# Mutation by mutation: a designed minibinder on a NUDIX domain protein

Target, NUDIX domain-containing protein from Candidatus Moranbacteria bacterium (possibly one domain of it): MGIHLPTTILASYLILKKDDKVLFAKRQNTGYFDGQWGLPAGHVEAGESMVEALFREVKEEIGITLDPKQVQLKHIIHRKSEFDGAERIDGFFEGDQWMGELENLEPHKCGKLEWFPREALPQEIIPYIQETLEKIEENVFYREEGW
Starting binder, a 94-residue minibinder: QKPLVVRYLEKDGEEYVEIAGIRFLAKRIDDDTLEVKIAQDPEEPMAKAILKYVEAGNYELEDMPDDMVLDAIEIRPDPDEPGKKKILLIFKKR

Structure prediction before any mutation:
């Protein structure tokens, strides 16, 4: 073993698809890329898998229940923040089947939920999310940033 | 070490401060005061990094309205999320 084991922040992101559209969430008053478009997402908590965190956060934020057999992990970023040194793994899961009706259940942190066609994505997508969507179209599964 | 750049911007009717490429909503309290929530926990890596620069005076303000300056750092309860706090940078007109 080296000097000590590092800690890594794990997060799960949802790329929810309907027809040729993807669901985006506009951040509001979160202290992280406020005013820009992101995806439903959340940190993995102690004792949770990434899929468990995804399902919990999606239910909490937008009120739907995903079908666990119908989500696929499409991309992973292993990133290190230059500014604060935080190491992260972000997993991006695609799904197109769910139960329940979409609802903005956290309006204090999400100003808007909106479907965008793949050909007309919003202009101010959080940069690492925008790059992820591009990499998925290129069939790239894994990338590193900031190492 | 280079100063932390803290840049004000306005977009689509909302006010923001951008720090290290990250955009934070700036809440206008009155004509003289902007509040910027940077975190809900001072132990978050990004919050620690920002506070370290700010407390050392190692920052530069860009495009601030009305020649506003950083007046205070405050930690308050977050009314939108019980049990959590909010870490605020307070900018005031001078």
């Amino acid at each position: 073993m080296g000097i000590h084991l590092p800690t890594t922040i794990l997060a799960s992101y949802l790329i929810l698809k309907k027809d040729d559209k993807v669901l985006f969430a506009k951040r509001q008053n979160t202290g992280y890329f406020d005013g820009q478009w992101g995806l439903p997402a959340g940190h993995v908590e102690a004792g949770e898998s990434m899929v468990e965190a995804l399902f919990r956060e999606v239910k909490e934020e937008i009120g739907i229940t995903l079908d666990p057999k119908q989500v696929q992990l499409k991309h992973i970023i292993h990133r290190k923040s230059e500014f604060d040194g935080a190491e992260r793994i972000d997993g991006f899961f695609e799904g197109d089947q769910w139960m329940g009706e979409l609802e903005n259940l956290e309006p204090h942190k999400c100003g808007k939920l909106e479907w965008f066609p793949r050909e007309a994505l919003p202009q101010e997508i959080i940069p690492y999310i925008q790059e992820t969507l591009e990499k998925i179209e290129e069939n790239v599964f894994y990338r590193e940033e900031g190492w | 070490q280079k100063p932390l750049v803290v840049r004000y911007l306005e977009k689509d009717g909302e006010e923001y401060v951008e720090i290290a490429g990250i955009r934070f909503l700036a809440k206008r309290i009155d004509d003289d005061t902007l509040e910027v929530k940077i975190a809900q926990d001072p132990e978050e890596p990004m919050a620690k990094a920002i506070l370290k620069y700010v407390e050392a005076g190692n920052y530069e303000l860009e495009d601030m309205p009305d020649d506003m300056v950083l007046d205070a750092i405050e930690i308050r309860p977050d009314p939108d999320e019980p049990g959590k706090k909010k870490i605020l940078l307070i900018f005031k007109k001078r």

The site is mostly loop. The target offers Asn29 to Asp34, Phe83 and Asp84, His108 and Lys109, and Glu124, with Ile9, Gly35, Gln36 and Ala86 on neighbouring strands. On the starting binder, strand 3 (Ile22 to Leu25) ran along target residues 29 to 36, and Arg23 also paired with Glu124. Helix 1 (Pro45 to Tyr53) covered Phe83 and its neighbours, and Asp80 and Glu81 met His108 and Lys109. All structures and binding outcomes here were computed, none measured. Each variant is compared with the reference, meaning the best design up to that point.

## 1. Histidine in place of Tyr16

In the variant with histidine in place of Tyr16, on strand 2, recognition of the target was predicted to be intact, so the reference stayed as it was. Tyr16 had rested on the target's Asp34 and Gly35, while His16 made no lasting contact. Nearby, Leu25 lost its backbone hydrogen bond to Asp34, but Phe24 reached Tyr32 and Gln40 reached Thr30. Those small gains may have offset the losses.

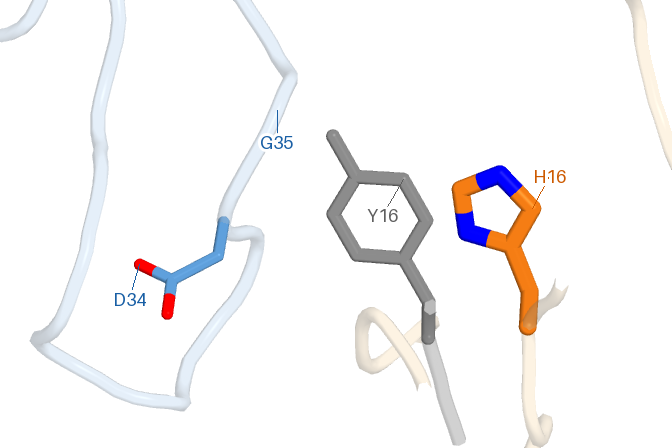
Histidine in place of the binder's Tyr16, with the old side chain in gray, the new one in orange and the target's Asp34 and Gly35 in blue. Throughout, dashed lines are the polar contacts of just the one model drawn; the description keeps to bonds found in a majority of the models.

## 2. Leucine in place of Ala49

Computed leucine in place of Ala49 vs. the reference; predicted outcome negative for binding, and the mutation was dropped. Ala49 sits on helix 1, where it touched the target's Phe83 and Asp84. The variant's placement was too uncertain to read new contacts from. Leucine is considerably larger than alanine, so crowding is a plausible cause.

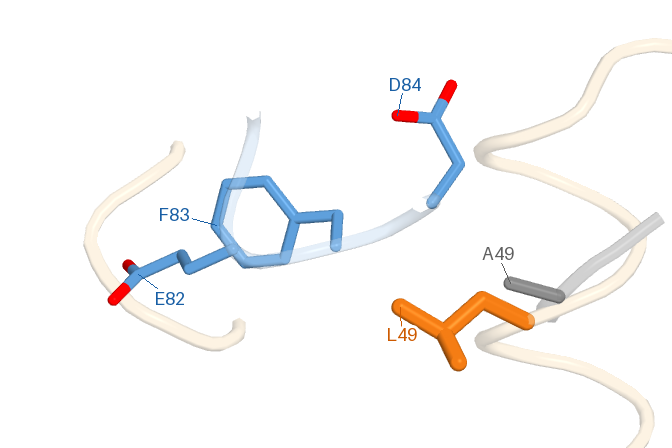
Leucine in place of the binder's Ala49, beside the target's Glu82, Phe83 and Asp84.

## 3. Glutamate in place of Ala20, tryptophan in place of Leu25

Here's the takeaway for glutamate in place of Ala20 plus tryptophan in place of Leu25: predicted binding improves by a wide margin, and this pair became the new reference. Glu20, in a loop, still lay against the target's Phe83. Trp25, on strand 3, kept Leu25's contacts with Asn29 and Asp34, including the backbone hydrogen bond to Asp34. Tryptophan's larger surface may have helped there, but the two mutations were not tested apart.

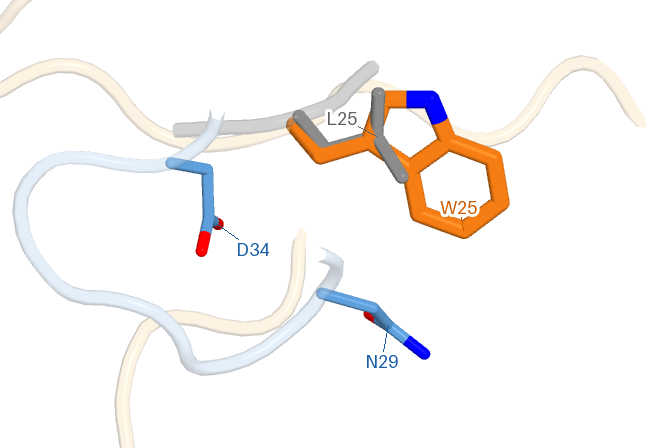
Tryptophan in place of the binder's Leu25, near the target's Asn29 and Asp34.

## 4. Methionine in place of Glu20 and of Ile50

Methionine in place of both Glu20 and Ile50 renders the binder far less potent at binding the target, by prediction, so the reference was kept. Both original residues, one in a loop and one on helix 1, had contacted the target's Phe83. No trustworthy placement emerged for the variant, so the new contacts are unknown. Methionine is more flexible than isoleucine, which may have hurt at 50, though either mutation could be responsible.

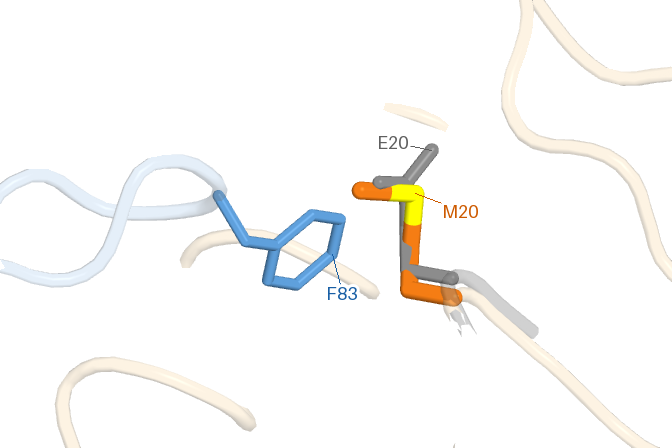
Methionine in place of the binder's Glu20, near the target's Phe83.

## 5. Threonine in place of Glu20, glutamate in place of Trp25

Relative to the reference, threonine in place of Glu20 with glutamate in place of Trp25 was predicted to greatly weaken the association with the target, and neither was kept. Thr20 still met the target's Phe83. Glu25 retained the backbone hydrogen bond to Asp34, and its side chain gained one to the backbone of Asn29. It also brought a negative charge close to Asp34, and that repulsion is the likeliest reason for the loss.

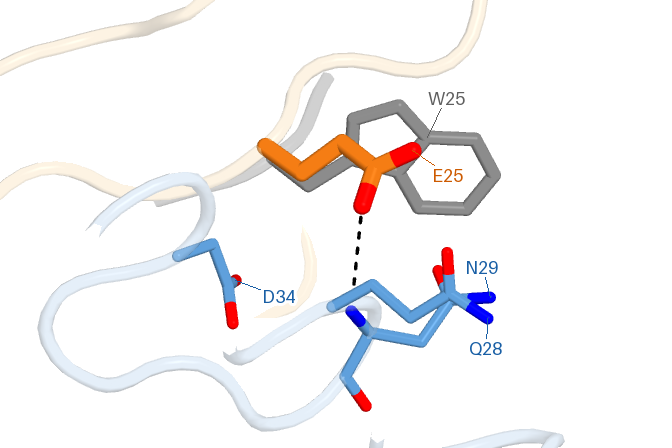
Glutamate in place of the binder's Trp25, near the target's Gln28, Asn29 and Asp34.

## 6. Isoleucine in place of Leu4, histidine in place of Arg23

In the variant with isoleucine in place of Leu4 and histidine in place of Arg23, recognition of the target was predicted to be poorer, and the reference held. Ile4, on strand 1, still touched the target's Phe83. His23, on strand 3, kept the backbone hydrogen bonds with Phe33 and Asp34 but lost Arg23's contact with Gln36 and its salt bridge with Glu124. That missing charge pair probably mattered, although the two mutations came together.

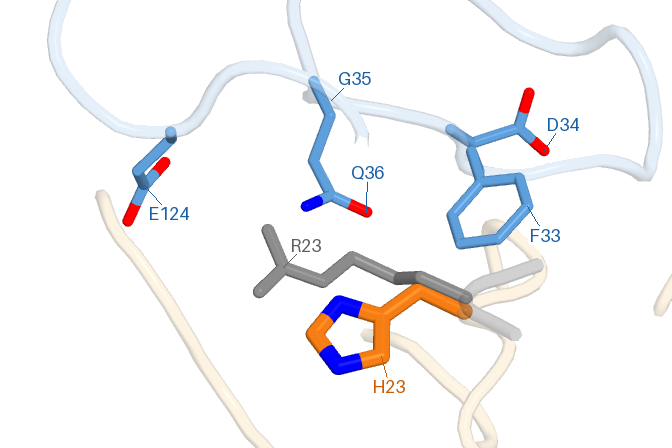
Histidine in place of the binder's Arg23, near the target's Phe33, Asp34, Gly35, Gln36 and Glu124.

## 7. Isoleucine in place of Phe24, arginine in place of Met46

Computed isoleucine in place of Phe24 plus arginine in place of Met46 vs. the reference; predicted outcome strongly positive for binding, making this the new reference. Ile24, on strand 3, stayed against the target's Gly31, as Phe24 had. On helix 1, Met46 had touched Phe83 and made a backbone hydrogen bond to Asp84; Arg46 leaned on Tyr32 instead. The binder's Lys84 also ended up near the target's Lys109, an unfavorable pairing of charges. These contacts do not account for so large a gain.

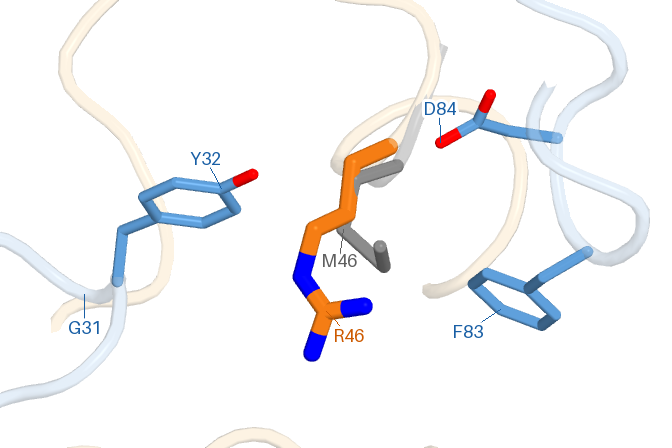
Arginine in place of the binder's Met46, near the target's Gly31, Tyr32, Phe83 and Asp84.

## 8. Asparagine in place of Ile24, serine in place of Lys37

Here's the takeaway for asparagine in place of Ile24 plus serine in place of Lys37: predicted binding deteriorates badly, and the reference was unchanged. Asn24 still met the target's Gly31. Lys37, on strand 5, had hydrogen-bonded to the backbone of Asn29 and lain against Asn29 and Thr30, whereas Ser37 made only a slight contact with Gly31. Serine is probably too short to replace lysine here, but Asn24 may share the blame.

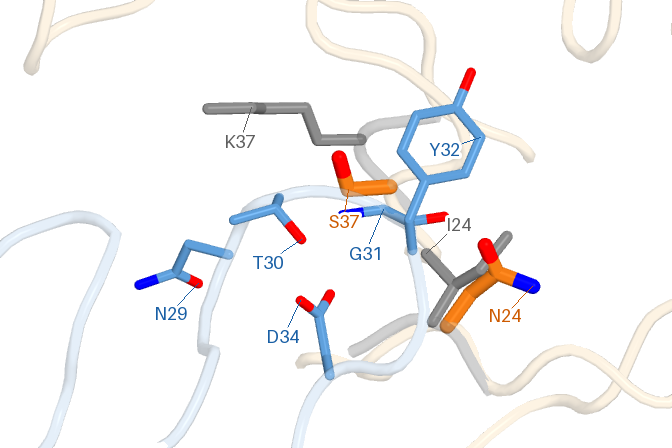
Asparagine in place of the binder's Ile24 and serine in place of Lys37, near the target's Asn29, Thr30, Gly31, Tyr32 and Asp34.

## 9. Glutamine in place of Arg23

Glutamine in place of Arg23 renders the binder far less potent at binding the target, by prediction, and Arg23 stayed. In the reference, this strand 3 residue formed a salt bridge with the target's Glu124, touched Gln36 and shared backbone hydrogen bonds with Phe33 and Asp34. The variant's own placement was unreliable. Glutamine is uncharged and cannot form the salt bridge, a likely reason, and here no second mutation clouds the comparison.

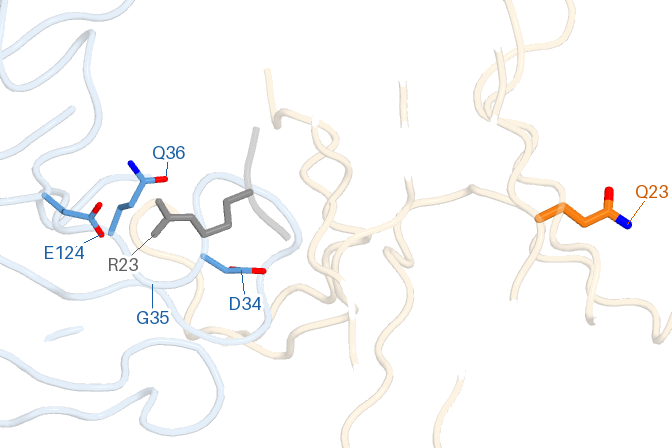
Glutamine in place of the binder's Arg23, laid onto the earlier design's pose, near the target's Asp34, Gly35, Gln36 and Glu124.

## 10. Glutamine in place of Tyr16 and of Ile24

Relative to the reference, glutamine in place of both Tyr16 and Ile24 was predicted to greatly weaken the association with the target, so neither was adopted. Gln16 kept only a marginal contact with the target's Asp34, and Gln24 still lay on Gly31. Lys37 lost its packing against Asn29, while Trp25 gained contact with Gln28 and Arg46 a backbone hydrogen bond to Asp84. Swapping greasy Ile24 for a polar residue may have been costly, but the pair cannot be separated.

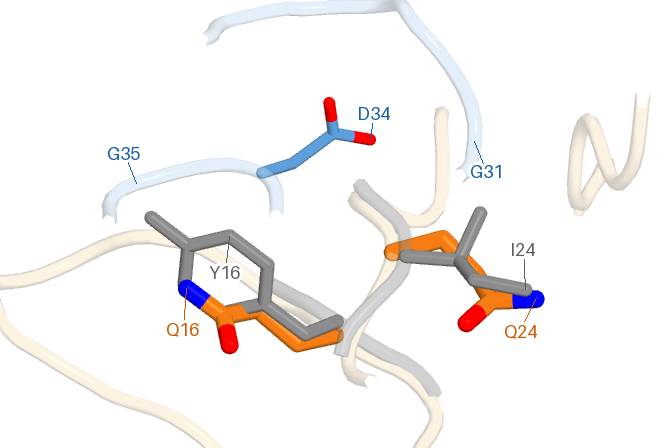
Glutamine in place of the binder's Tyr16 and Ile24, near the target's Gly31, Asp34 and Gly35.

## 11. Tryptophan in place of Gly21, serine in place of Lys37

In the variant with tryptophan in place of Gly21 and serine in place of Lys37, recognition of the target was predicted to be much poorer, and the reference stood. Gly21, in a loop, had only grazed the target's Phe33, while Lys37 held the backbone of Asn29. The variant could not be placed reliably. Tryptophan is vastly bulkier than glycine and may not have fitted, but Ser37 again muddies the picture.

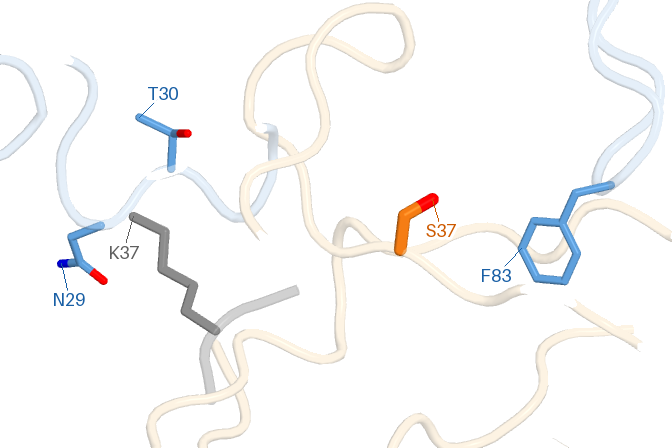
Serine in place of the binder's Lys37, laid onto the earlier design's pose, near the target's Asn29, Thr30 and Phe83.

## 12. Threonine in place of Trp25, histidine in place of Glu81

Computed threonine in place of Trp25 plus histidine in place of Glu81 vs. the reference; predicted outcome negative for binding, and both were dropped. Thr25 kept the contacts with the target's Asn29 and Asp34 and even added side-chain hydrogen bonds to both. In its loop, His81 still met His108 but lost Glu81's salt bridge with Lys109. Losing that charge pair, perhaps along with tryptophan's bulk, may have outweighed the new hydrogen bonds.

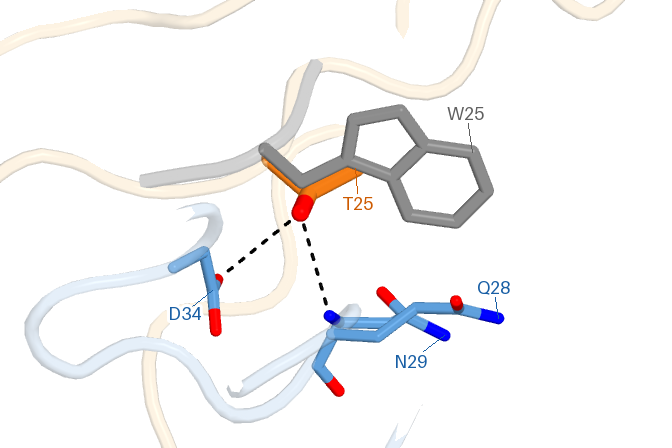
Threonine in place of the binder's Trp25, near the target's Gln28, Asn29 and Asp34.

## 13. Tyrosine in place of Glu20, lysine in place of Arg23

Here's the takeaway for tyrosine in place of Glu20 plus lysine in place of Arg23: predicted binding deteriorates, and the reference remained. Tyr20 still met the target's Phe83, and Arg46 gained contacts with Gly31, Phe83 and Asp84. Lys23 kept its backbone hydrogen bonds with Phe33 and Asp34 but lost touch with Gln36 and Glu124. Positive charge alone, without arginine's reach and shape, may not be enough at 23, though Tyr20 could also have contributed.

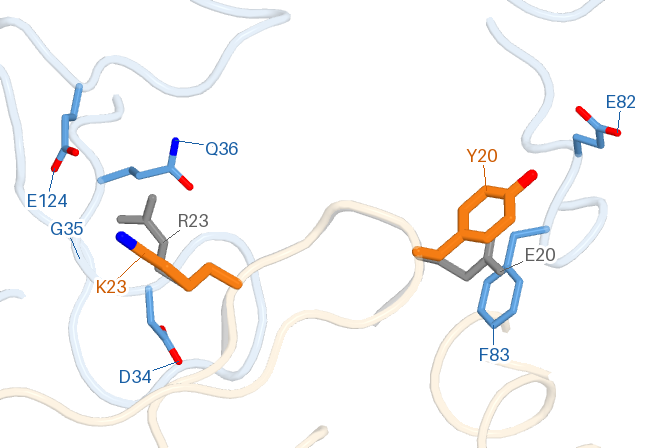
Tyrosine in place of the binder's Glu20 and lysine in place of Arg23, near the target's Asp34, Gly35, Gln36, Glu82, Phe83 and Glu124.

## 14. Tyrosine in place of Glu20, leucine in place of Ile22

Tyrosine in place of Glu20 with leucine in place of Ile22 renders the binder far less potent at binding the target, by prediction, and the reference was retained. Ile22, on strand 3, had sat against the target's Tyr32 and Phe33, and Glu20 against Phe83. The variant had no dependable placement, so its contacts offer no explanation. Leucine is as greasy as isoleucine but shaped differently, which might matter here; Tyr20 is equally suspect.

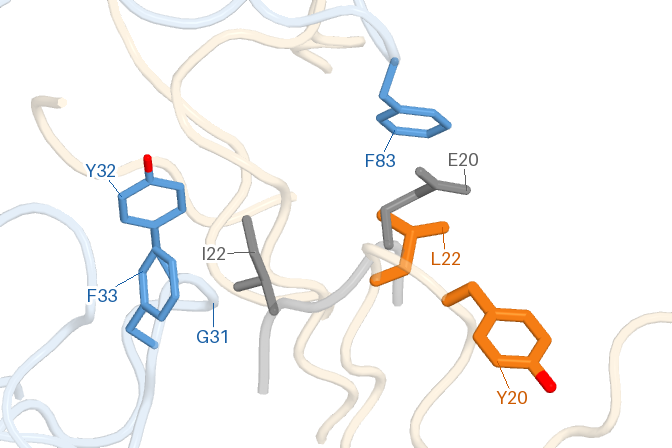
Tyrosine in place of the binder's Glu20 and leucine in place of Ile22, laid onto the earlier design's pose, near the target's Gly31, Tyr32, Phe33 and Phe83.

## 15. Leucine in place of Val54

Relative to the reference, leucine in place of Val54 was predicted to strengthen the association with the target, plainly though not dramatically, and it became the new reference. Residue 54 is on helix 1 but had no lasting contact with the target before or after. Contacts therefore do not explain the gain. The slightly larger greasy side chain might support the binder's own fold, but that is a guess.

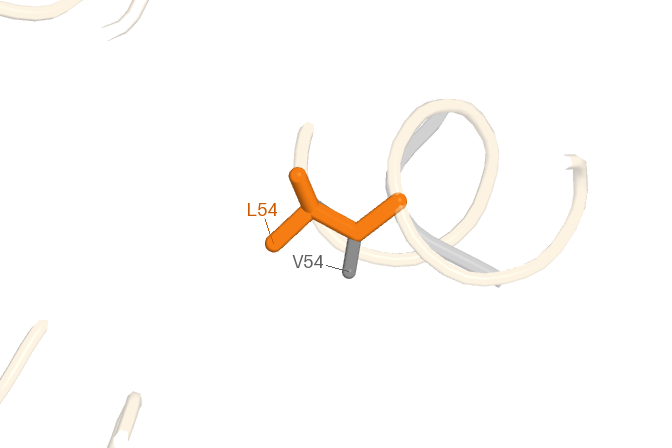
Leucine in place of the binder's Val54, with no target residue close enough to be drawn.

## 16. Isoleucine in place of Glu20

In the variant with isoleucine in place of Glu20, recognition of the target was predicted to be intact, so the reference did not change. Ile20 met the target's Phe83 just as Glu20 had. Arg46 gained a side-chain hydrogen bond to the backbone of Gly31 and a backbone hydrogen bond to Asp84, without a visible benefit. Since a greasy residue did as well as a charged one, the negative charge at 20 seems dispensable.

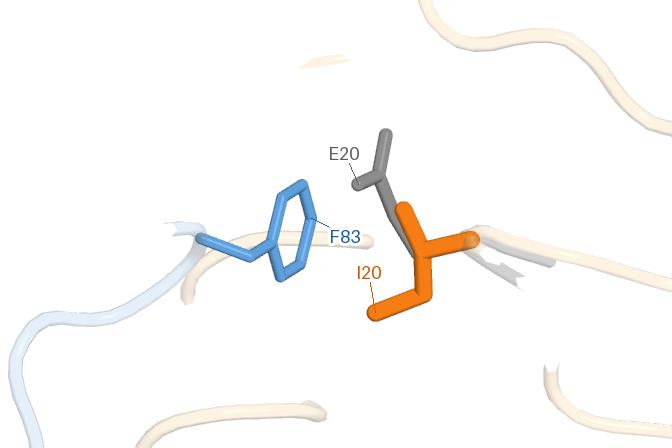
Isoleucine in place of the binder's Glu20, near the target's Phe83.

## The final design

The best design overall was the reference from variant 15. It carries Glu20, Ile24, Trp25, Arg46 and Leu54, and was predicted to bind far better than the start.

Final binder: QKPLVVRYLEKDGEEYVEIEGIRIWAKRIDDDTLEVKIAQDPEEPRAKAILKYLEAGNYELEDMPDDMVLDAIEIRPDPDEPGKKKILLIFKKR

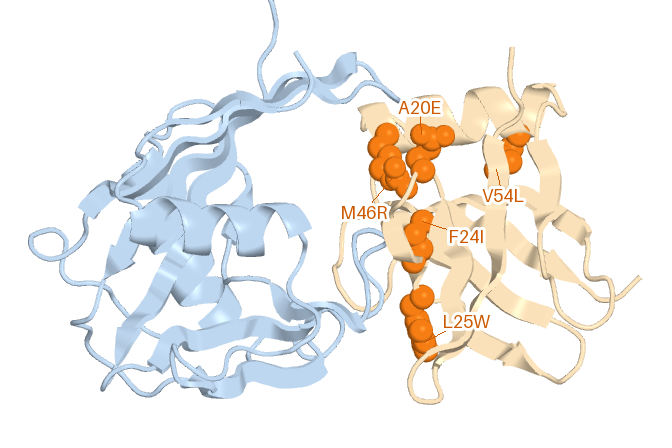
The whole final complex, with the target in pale blue, the binder in pale orange and the side chains that differ from the start as orange spheres.

## What this target wants from a binder

The predictions favor arginine at 23 above all. Glutamine alone was heavily penalized, and histidine and lysine both sat in losing pairs; in the model, only arginine paired with the target's Glu124. They also favor tryptophan at 25, beside Asn29 and Asp34. It arrived in a winning pair, and both replacements lost in pairs. A negative charge there looks especially risky so close to Asp34.

Lysine at 37, reaching the backbone of Asn29, is worth keeping: serine lost twice, each time with a partner mutation. At 24, against Gly31, the predictions lean toward a greasy side chain, since isoleucine came in with a winning pair and asparagine and glutamine went out with losing ones. Glutamate at 81 suits Lys109, though its replacement was tested only alongside another mutation.

Around Phe83, the helix favors a small residue at 49, and isoleucine at 50 is the safer choice. Position 20 is more tolerant: glutamate and isoleucine were predicted to do equally well, while methionine, threonine and tyrosine failed only in company. Position 16 tolerated histidine in the starting design. Arg46 came with a large gain but has no steady target contact in the final model, so its role is unresolved, and Leu54 is a reminder that a helpful mutation need not touch the target at all.